# Mutating a nanobody against the toxin RelE

The surface this nanobody covers on RelE, an addiction module toxin from unclassified Acidobacteriota, is assembled from several stretches of chain. It includes the start of a helix near the N-terminus, a leucine-bearing loop, the face of neighbouring strands and the C-terminal helix.

Target sequence: MSWTVSYTETAAKAIRKLDPQVKARVRAAIDALREDPHRGKSLQLTLKGLYSWRTGDWRILYRIEAQKIQILVITVGHRREVYDRIRELLK

Starting nanobody (the binder): QVQLQESGGGLVQPGGSLRLSCAASGTTNPPLLMGWYRQAPGKERELVASINVYGNTKYAESVEGRFTISRDNVKNTLYLQMNSLKPEDTAMYYCRDIIFESWGQGTQVTVSS

This is the structural model for those sequences.
């Protein structure tokens, strides 16, 4: 079963700004999630309800909408930055 | 995708009160960050108040002390209690899931004598 993937505007903008090689790896990593989105890490504490999927130093943050067989990609970013950015929105 | 539906708008006199509601459906997890935005004619949509899944709130300066945002995570419903309403509060009010960037259709609030 293949899950549908949707993107927030934030995620789409982040992906468009990636270097071409990184963008290609990120898109391939997202395609891999379509087979089983539970392969990602379930986040804890302030980010509970989100998942993280990694490719190199990059992280794909997403939510699983199981009832609709959908993955919503929230943002993509470097591991040093991505978690702090989303935590700041939640403060 | 999360679906959002606002209700509770209407016409009210200055100094009056209204309570807006926003029902969220199409998700199993409580939204991490929800907000109320408003848009007056000819102006940009602006954030009025936000509340995270833990109950921490933020307010626009123009409404602080008069408006209270709250949420019910069991019912997946967001509320805005609006007291001491002023004509400048007249706007279309929108519910938003801020992280998922989803919008409701809006409910009109008109404050006029």
């Amino acid at each position: 079963m293949s899950w549908t993937v949707s993107y927030t505007e934030t995620a789409a903008k982040a992906i468009r700004k990636l270097d071409p090689q990184v963008k290609a790896r990120v898109r391939a990593a997202i395609d891999a999630l379509r087979e089983d989105p539970h392969r990602g890490k379930s986040l804890q504490l302030t980010l509970k309800g989100l998942y993280s999927w990694r490719t190199g130093d990059w992280r794909i943050l997403y939510r699983i909408e199981a009832q609709k067989i959908q993955i919503l990609v929230i943002t993509v970013g470097h591991r040093r930055e991505v978690y702090d950015r989303i935590r700041e929105l939640l403060k | 995708q999360v679906q959002l539906q606002e209700s509770g708008g209407g016409l009210v006199q200055p100094g009056g009160s209204l309570r807006l509601s926003c029902a969220a459906s199409g998700t199993t997890n409580p939204p991490l960050l929800m907000g109320w935005y408003r848009q007056a004619p000819g102006k940009e949509r602006e954030l009025v108040a936000s509340i995270n899944v833990y109950g921490n709130t933020k307010y626009a300066e123009s409404v602080e002390g008069r408006f209270t945002i709250s949420r019910d995570n069991v019912k997946n419903t967001l509320y805005l209690q609006m007291n001491s309403l002023k004509p400048e509060d007249t706007a279309m009010y929108y519910c938003r899931d801020i992280i998922f960037e989803s919008w409701g259709q809006g409910t009109q609030v008109t404050v006029s004598s």

Residues are numbered sequentially along each chain, not by an antibody scheme. All structures and binding outcomes here are computed predictions, and none has been measured. Each step mutates the incumbent, the best design so far, and is compared with it.

## Step 1: E101->N

Q: Binder E101, in CDR3, rests against target T8 and hydrogen bonds to T10 and to the backbone of E9 and T10. What follows from E101->N?

A: Predicted binding is reduced, and the starting design stays. The variant has no reliable placement on the target. Asparagine is shorter and uncharged, so it probably cannot reproduce those hydrogen bonds.

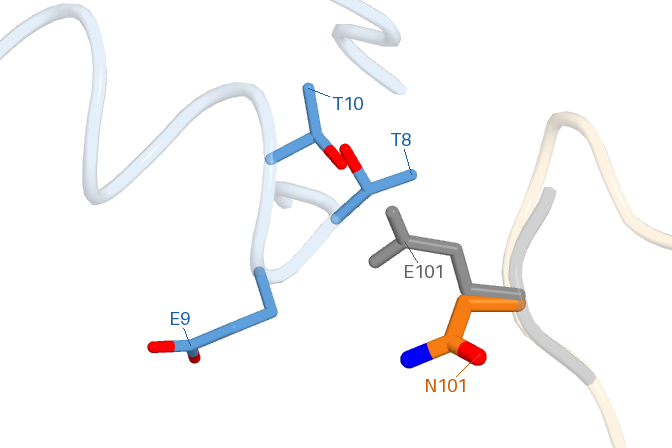
E101->N, laid onto the earlier design's pose near target T8, E9 and T10, with the old side chain gray, the new one orange and target residues blue. These views use one predicted model apiece and draw its polar contacts as dashes; the description keeps to bonds found in a majority of the models.

## Step 2: N29->K

Q: In CDR1, binder N29 only grazes target G49 and R63. What does N29->K do?

A: The predicted effect is positive, and this variant becomes the incumbent. K29 brushes the same residues and also target Y51. Such faint contacts do not explain the gain.

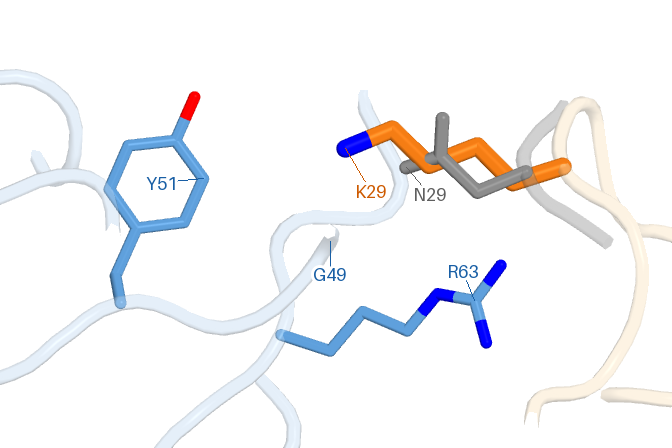
N29->K with target G49, Y51 and R63.

## Step 3: P31->K and E101->Q

Q: Binder P31, in CDR1, has no lasting target contact. E101 bonds to the target's E9–T10 stretch despite the nearby negative charge of E9. How do P31->K and E101->Q fare together?

A: They bring a large predicted loss and are dropped. The binding pose becomes uncertain. Removing the carboxylate or freeing the loop from proline's constraint could be responsible, and this step cannot separate the two.

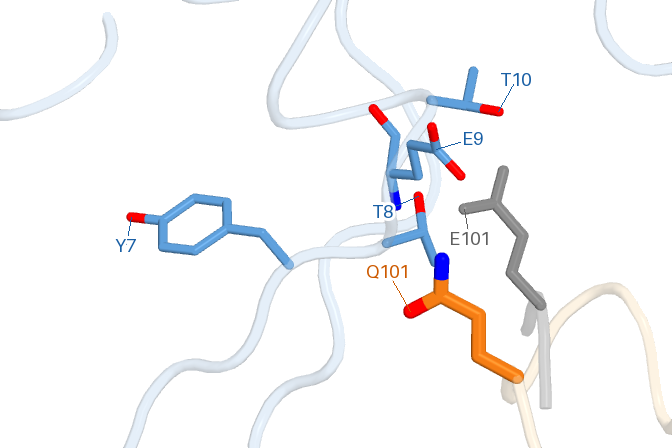
E101->Q with target Y7, T8, E9 and T10.

## Step 4: Y54->W

Q: Binder Y54, in CDR2, lies against target T46 and hydrogen bonds to the backbone of L45. What happens with Y54->W?

A: Predicted binding is essentially unchanged, so the incumbent stays. W54 still lies against T46 but lacks the hydrogen bond, and binder Q1 loses a backbone bond to target K68. The tyrosine hydroxyl seems to contribute little.

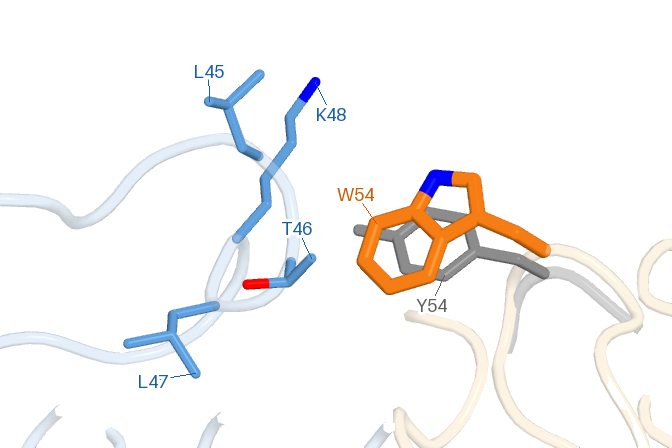
Y54->W with target L45, T46, L47 and K48.

## Step 5: L32->V

Q: Binder L32, in CDR1, packs against target L50. What is the effect of L32->V?

A: The predicted effect is strongly negative, and L32 is retained. No dependable pose emerges. Valine is also hydrophobic, but it is shorter and branches next to the backbone, so it may fit poorly against L50.

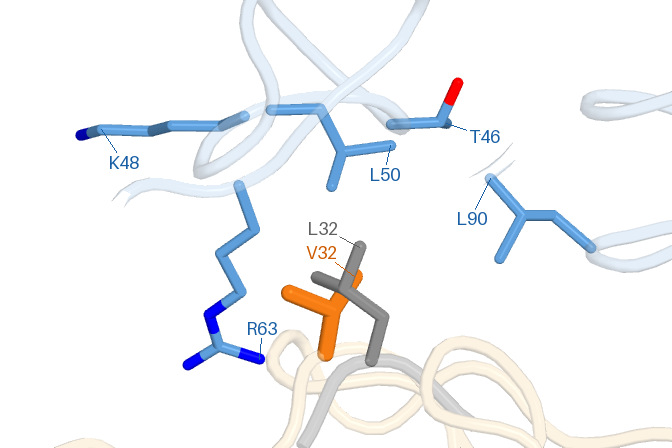
L32->V with target T46, K48, L50, R63 and L90.

## Step 6: K58->E

Q: Binder K58, in CDR2, makes only glancing contact with target E88 and K91. How does K58->E turn out?

A: Predicted binding is sharply reduced, and the mutation is discarded. The variant cannot be placed with confidence. Target E88 and the chain's end at K91 both offer carboxylates, which plausibly welcome a lysine and repel a glutamate.

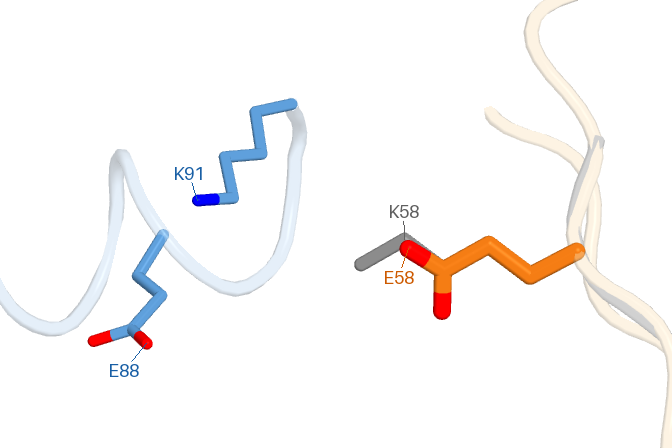
K58->E, laid onto the earlier design's pose, with target E88 and K91.

## Step 7: F100->L

Q: Binder F100, in CDR3, sits on target strand residues R63, L72 and I74. What comes of F100->L?

A: The result is a predicted gain, and L100 joins the incumbent. It touches the same residues. A smaller, more flexible side chain may settle better than a rigid ring on this patch, which the aliphatic stem of R63 helps to form.

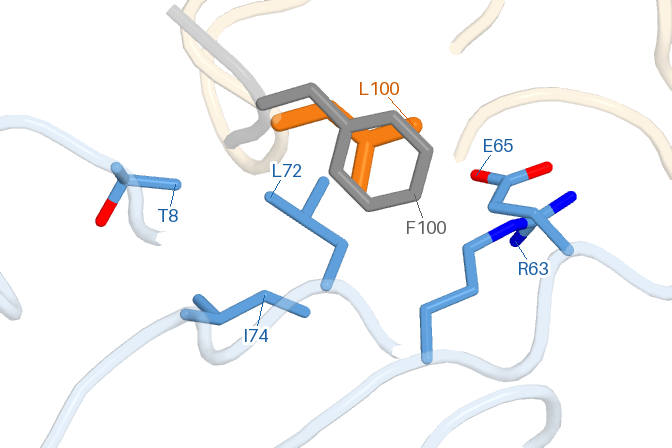
F100->L with target T8, R63, E65, L72 and I74.

## Step 8: K29->N and N52->T

Q: Binder K29 skims target G49 and R63, while N52, in CDR2, hydrogen bonds to the backbone of target L90. What do K29->N and N52->T do together?

A: Predicted binding is improved, and both are carried forward. N29 now packs against G49, and T52 against L90. Binder L32 also reaches L90, while binder Q1 and L33 lose contact with target L72 and L89, respectively. Closer hydrophobic packing around L90 may help, but neither mutation is tested alone here.

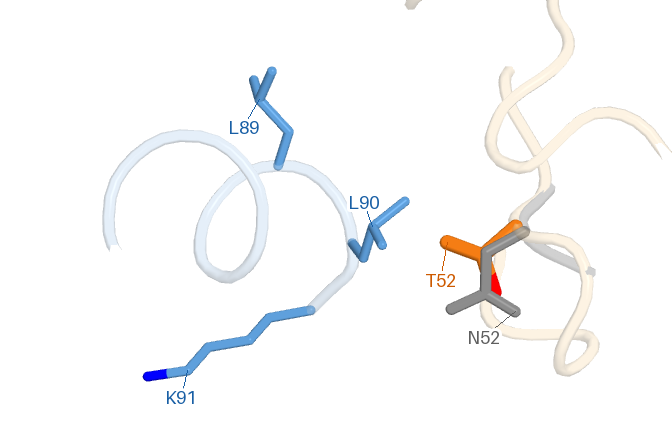
N52->T with target L89, L90 and K91.

## Step 9: E101->Q

Q: Binder E101 still contacts target T8 and bonds to the E9–T10 stretch, close to a like charge. What does E101->Q do by itself?

A: A large predicted loss leaves the incumbent in place. The pose is no longer well defined. Glutamine keeps the length and removes the repulsion from E9, so the charge itself appears valuable. Backbone NH groups exposed at the start of a helix are natural partners for a carboxylate.

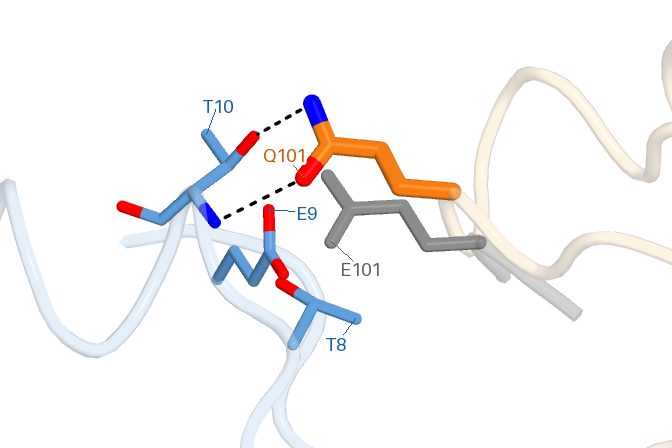
E101->Q with target T8, E9 and T10.

## Step 10: Y54->E and E101->H

Q: Binder Y54 rests on target T46 and bonds to the backbone of L45 and T46, while E101 engages T8, E9 and T10. What follows from Y54->E with E101->H?

A: The predicted effect is strongly negative, and neither is kept. The variant finds no convincing pose. Losing the carboxylate at 101 could account for this, so the effect of E54 remains unknown.

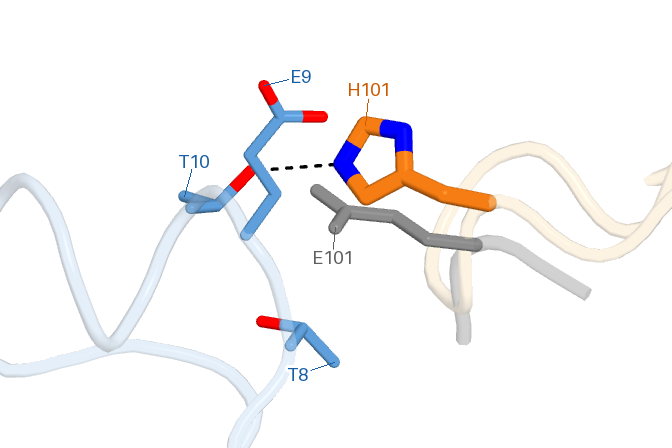
E101->H with target T8, E9 and T10.

## Step 11: G26->V and Y54->L

Q: Binder G26, in CDR1, lightly brushes target E65, and Y54 retains its contacts with L45 and T46. How do G26->V and Y54->L fare?

A: Together they give a predicted gain and form the new incumbent. V26 has no consistent target contact, L54 just grazes T46, and binder L33 regains target L89. A small shift in how the loops sit is possible, but the new side chains' contacts do not explain the gain, and neither mutation can claim it alone.

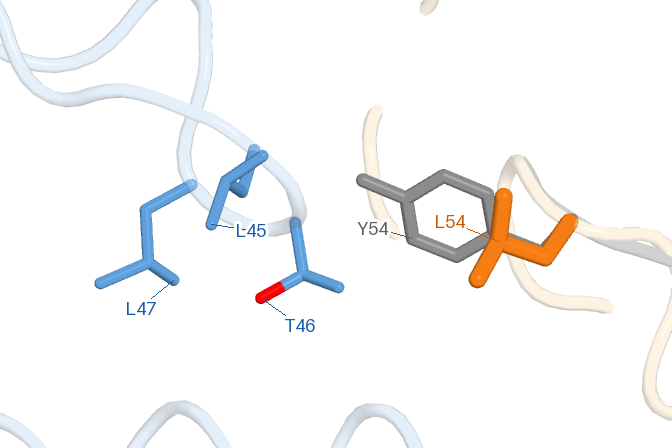
Y54->L with target L45, T46 and L47.

## Step 12: L100->F

Q: Binder L100 lies on target R63, L72 and I74. What does L100->F do in this background?

A: Predicted binding is greatly reduced, so L100 stays. F100 touches the same residues plus target L50, while binder L32 loses target L47. The bulkier ring may nudge CDR1 out of position, which would make its extra contact costly.

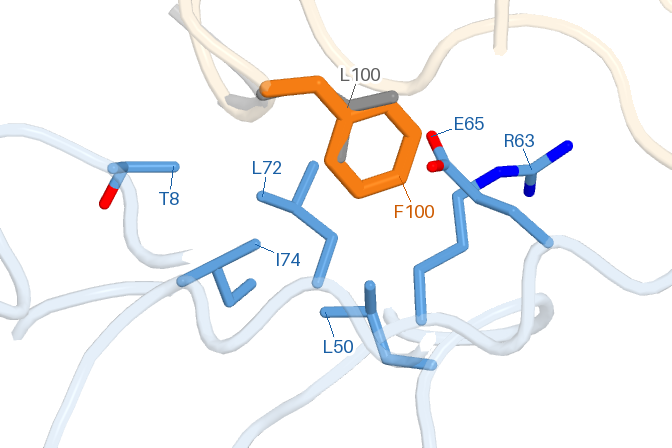
L100->F with target T8, L50, R63, E65, L72 and I74.

## Step 13: K58->L and E101->D

Q: Binder K58 now hydrogen bonds to the backbone of target K91, and E101 holds its place at T8, E9 and T10. What results from K58->L with E101->D?

A: The pair produces a large predicted loss and is set aside. No trustworthy pose is found. Leucine cannot donate the lysine's hydrogen bond, and aspartate keeps the charge but may fall short of its partners. Either or both could be responsible.

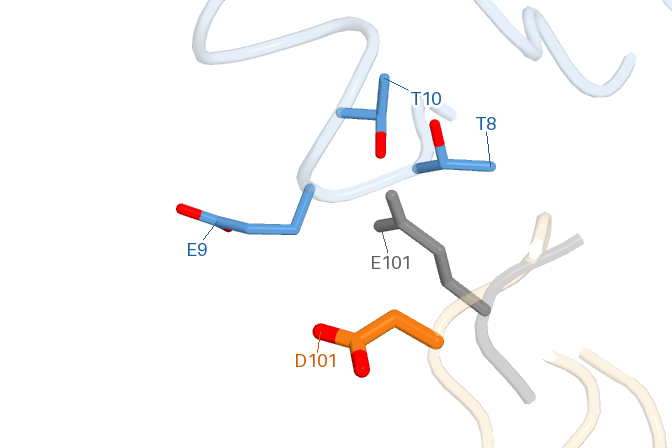
E101->D with target T8, E9 and T10.

## Step 14: K58->A and L100->F

Q: With binder K58 bonded to target K91 and L100 on R63, L72 and I74, what do K58->A and L100->F do?

A: The predicted effect is again strongly negative, and the incumbent stands. A58 makes no stable target contact, F100 covers the same strand residues, and binder L33 loses target L89. Since L100->F alone gives a large predicted loss, the alanine's share is unclear.

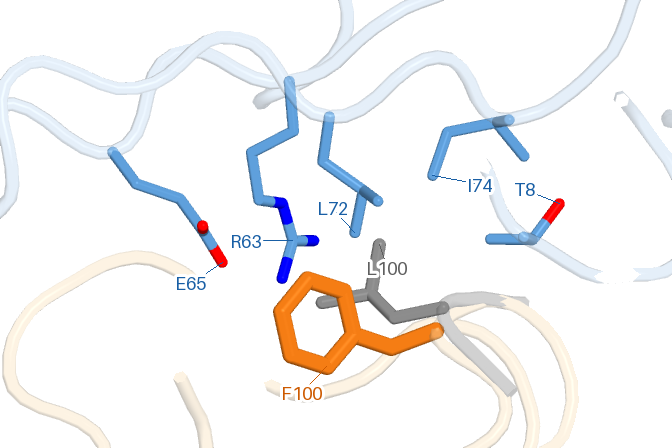
L100->F with target T8, R63, E65, L72 and I74.

## Step 15: L32->Y and T52->M

Q: Binder L32 nestles among target L47, L50 and L90, and T52 also touches L90. What happens with L32->Y and T52->M?

A: Predicted binding is heavily reduced, and both are rejected. The variant's placement is uncertain. Larger side chains may overcrowd the space around L90, though their separate effects are unknown.

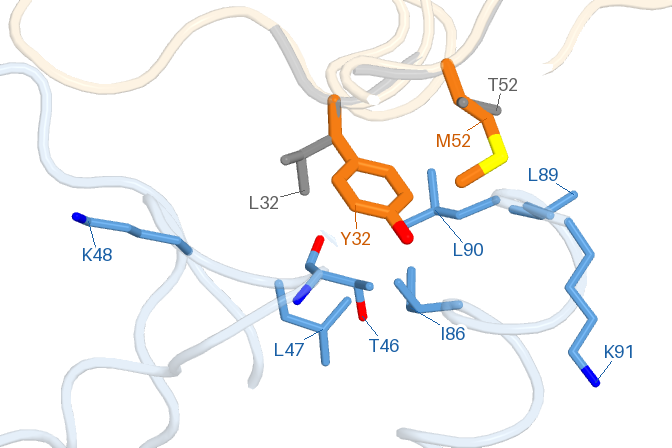
L32->Y and T52->M with target T46, L47, K48, I86, L89, L90 and K91.

## Step 16: L32->G

Q: Binder L32 bridges target L47, L50 and L90. What is the effect of L32->G?

A: There is a predicted loss, and L32 remains. G32 scarcely reaches L90. Binder I99 picks up contact with L90, but binder L33 loses target L89, and binder K58 loses its bond to target K91. Removing the side chain probably leaves a gap that loosens the surrounding interface.

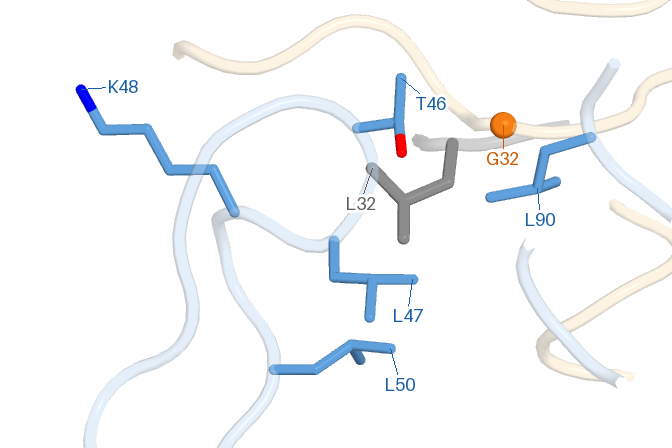
L32->G with target T46, L47, K48, L50 and L90.

## The resulting design

The best design overall comes from step 11. It carries G26->V, N52->T, Y54->L and F100->L, with position 29 back at its original asparagine. Its predicted binding is greatly improved over the start, and its modelled interface is moderately confident.

Final sequence: QVQLQESGGGLVQPGGSLRLSCAASVTTNPPLLMGWYRQAPGKERELVASITVLGNTKYAESVEGRFTISRDNVKNTLYLQMNSLKPEDTAMYYCRDIILESWGQGTQVTVSS

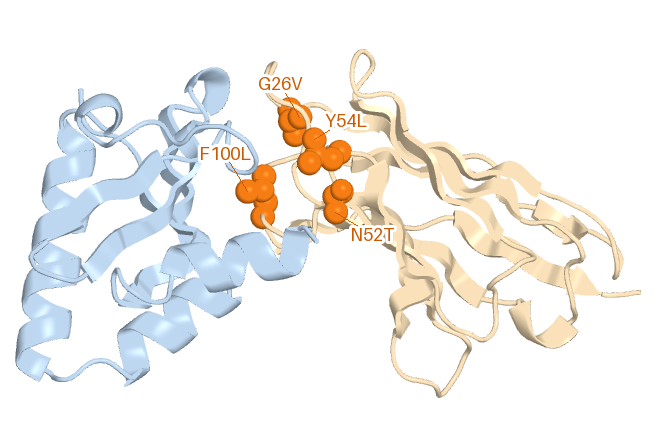
The whole final complex, with the target pale blue, the binder pale orange and side chains that differ from the start as orange spheres.

## What this target wants from a binder

The predictions favor well-fitted aliphatic side chains on the target's hydrophobic patches. These are leucine at binder position 32, among target L47, L50 and L90, and leucine at 100, on target R63, L72 and I74. Binder L33 and T52 extend this packing to target L89 and L90.

The favored polar anchors are glutamate at binder 101, against target T8, E9 and T10, and lysine at 58, near the target's C-terminus. Binder T27 also hydrogen bonds to target R63, though it is never varied. Positions 29 and 54 appear more tolerant.

The predictions argue against shrinking L32, placing phenylalanine at 100, reversing the charge at 58, or replacing E101 with a neutral amide, even though target E9 lies close by.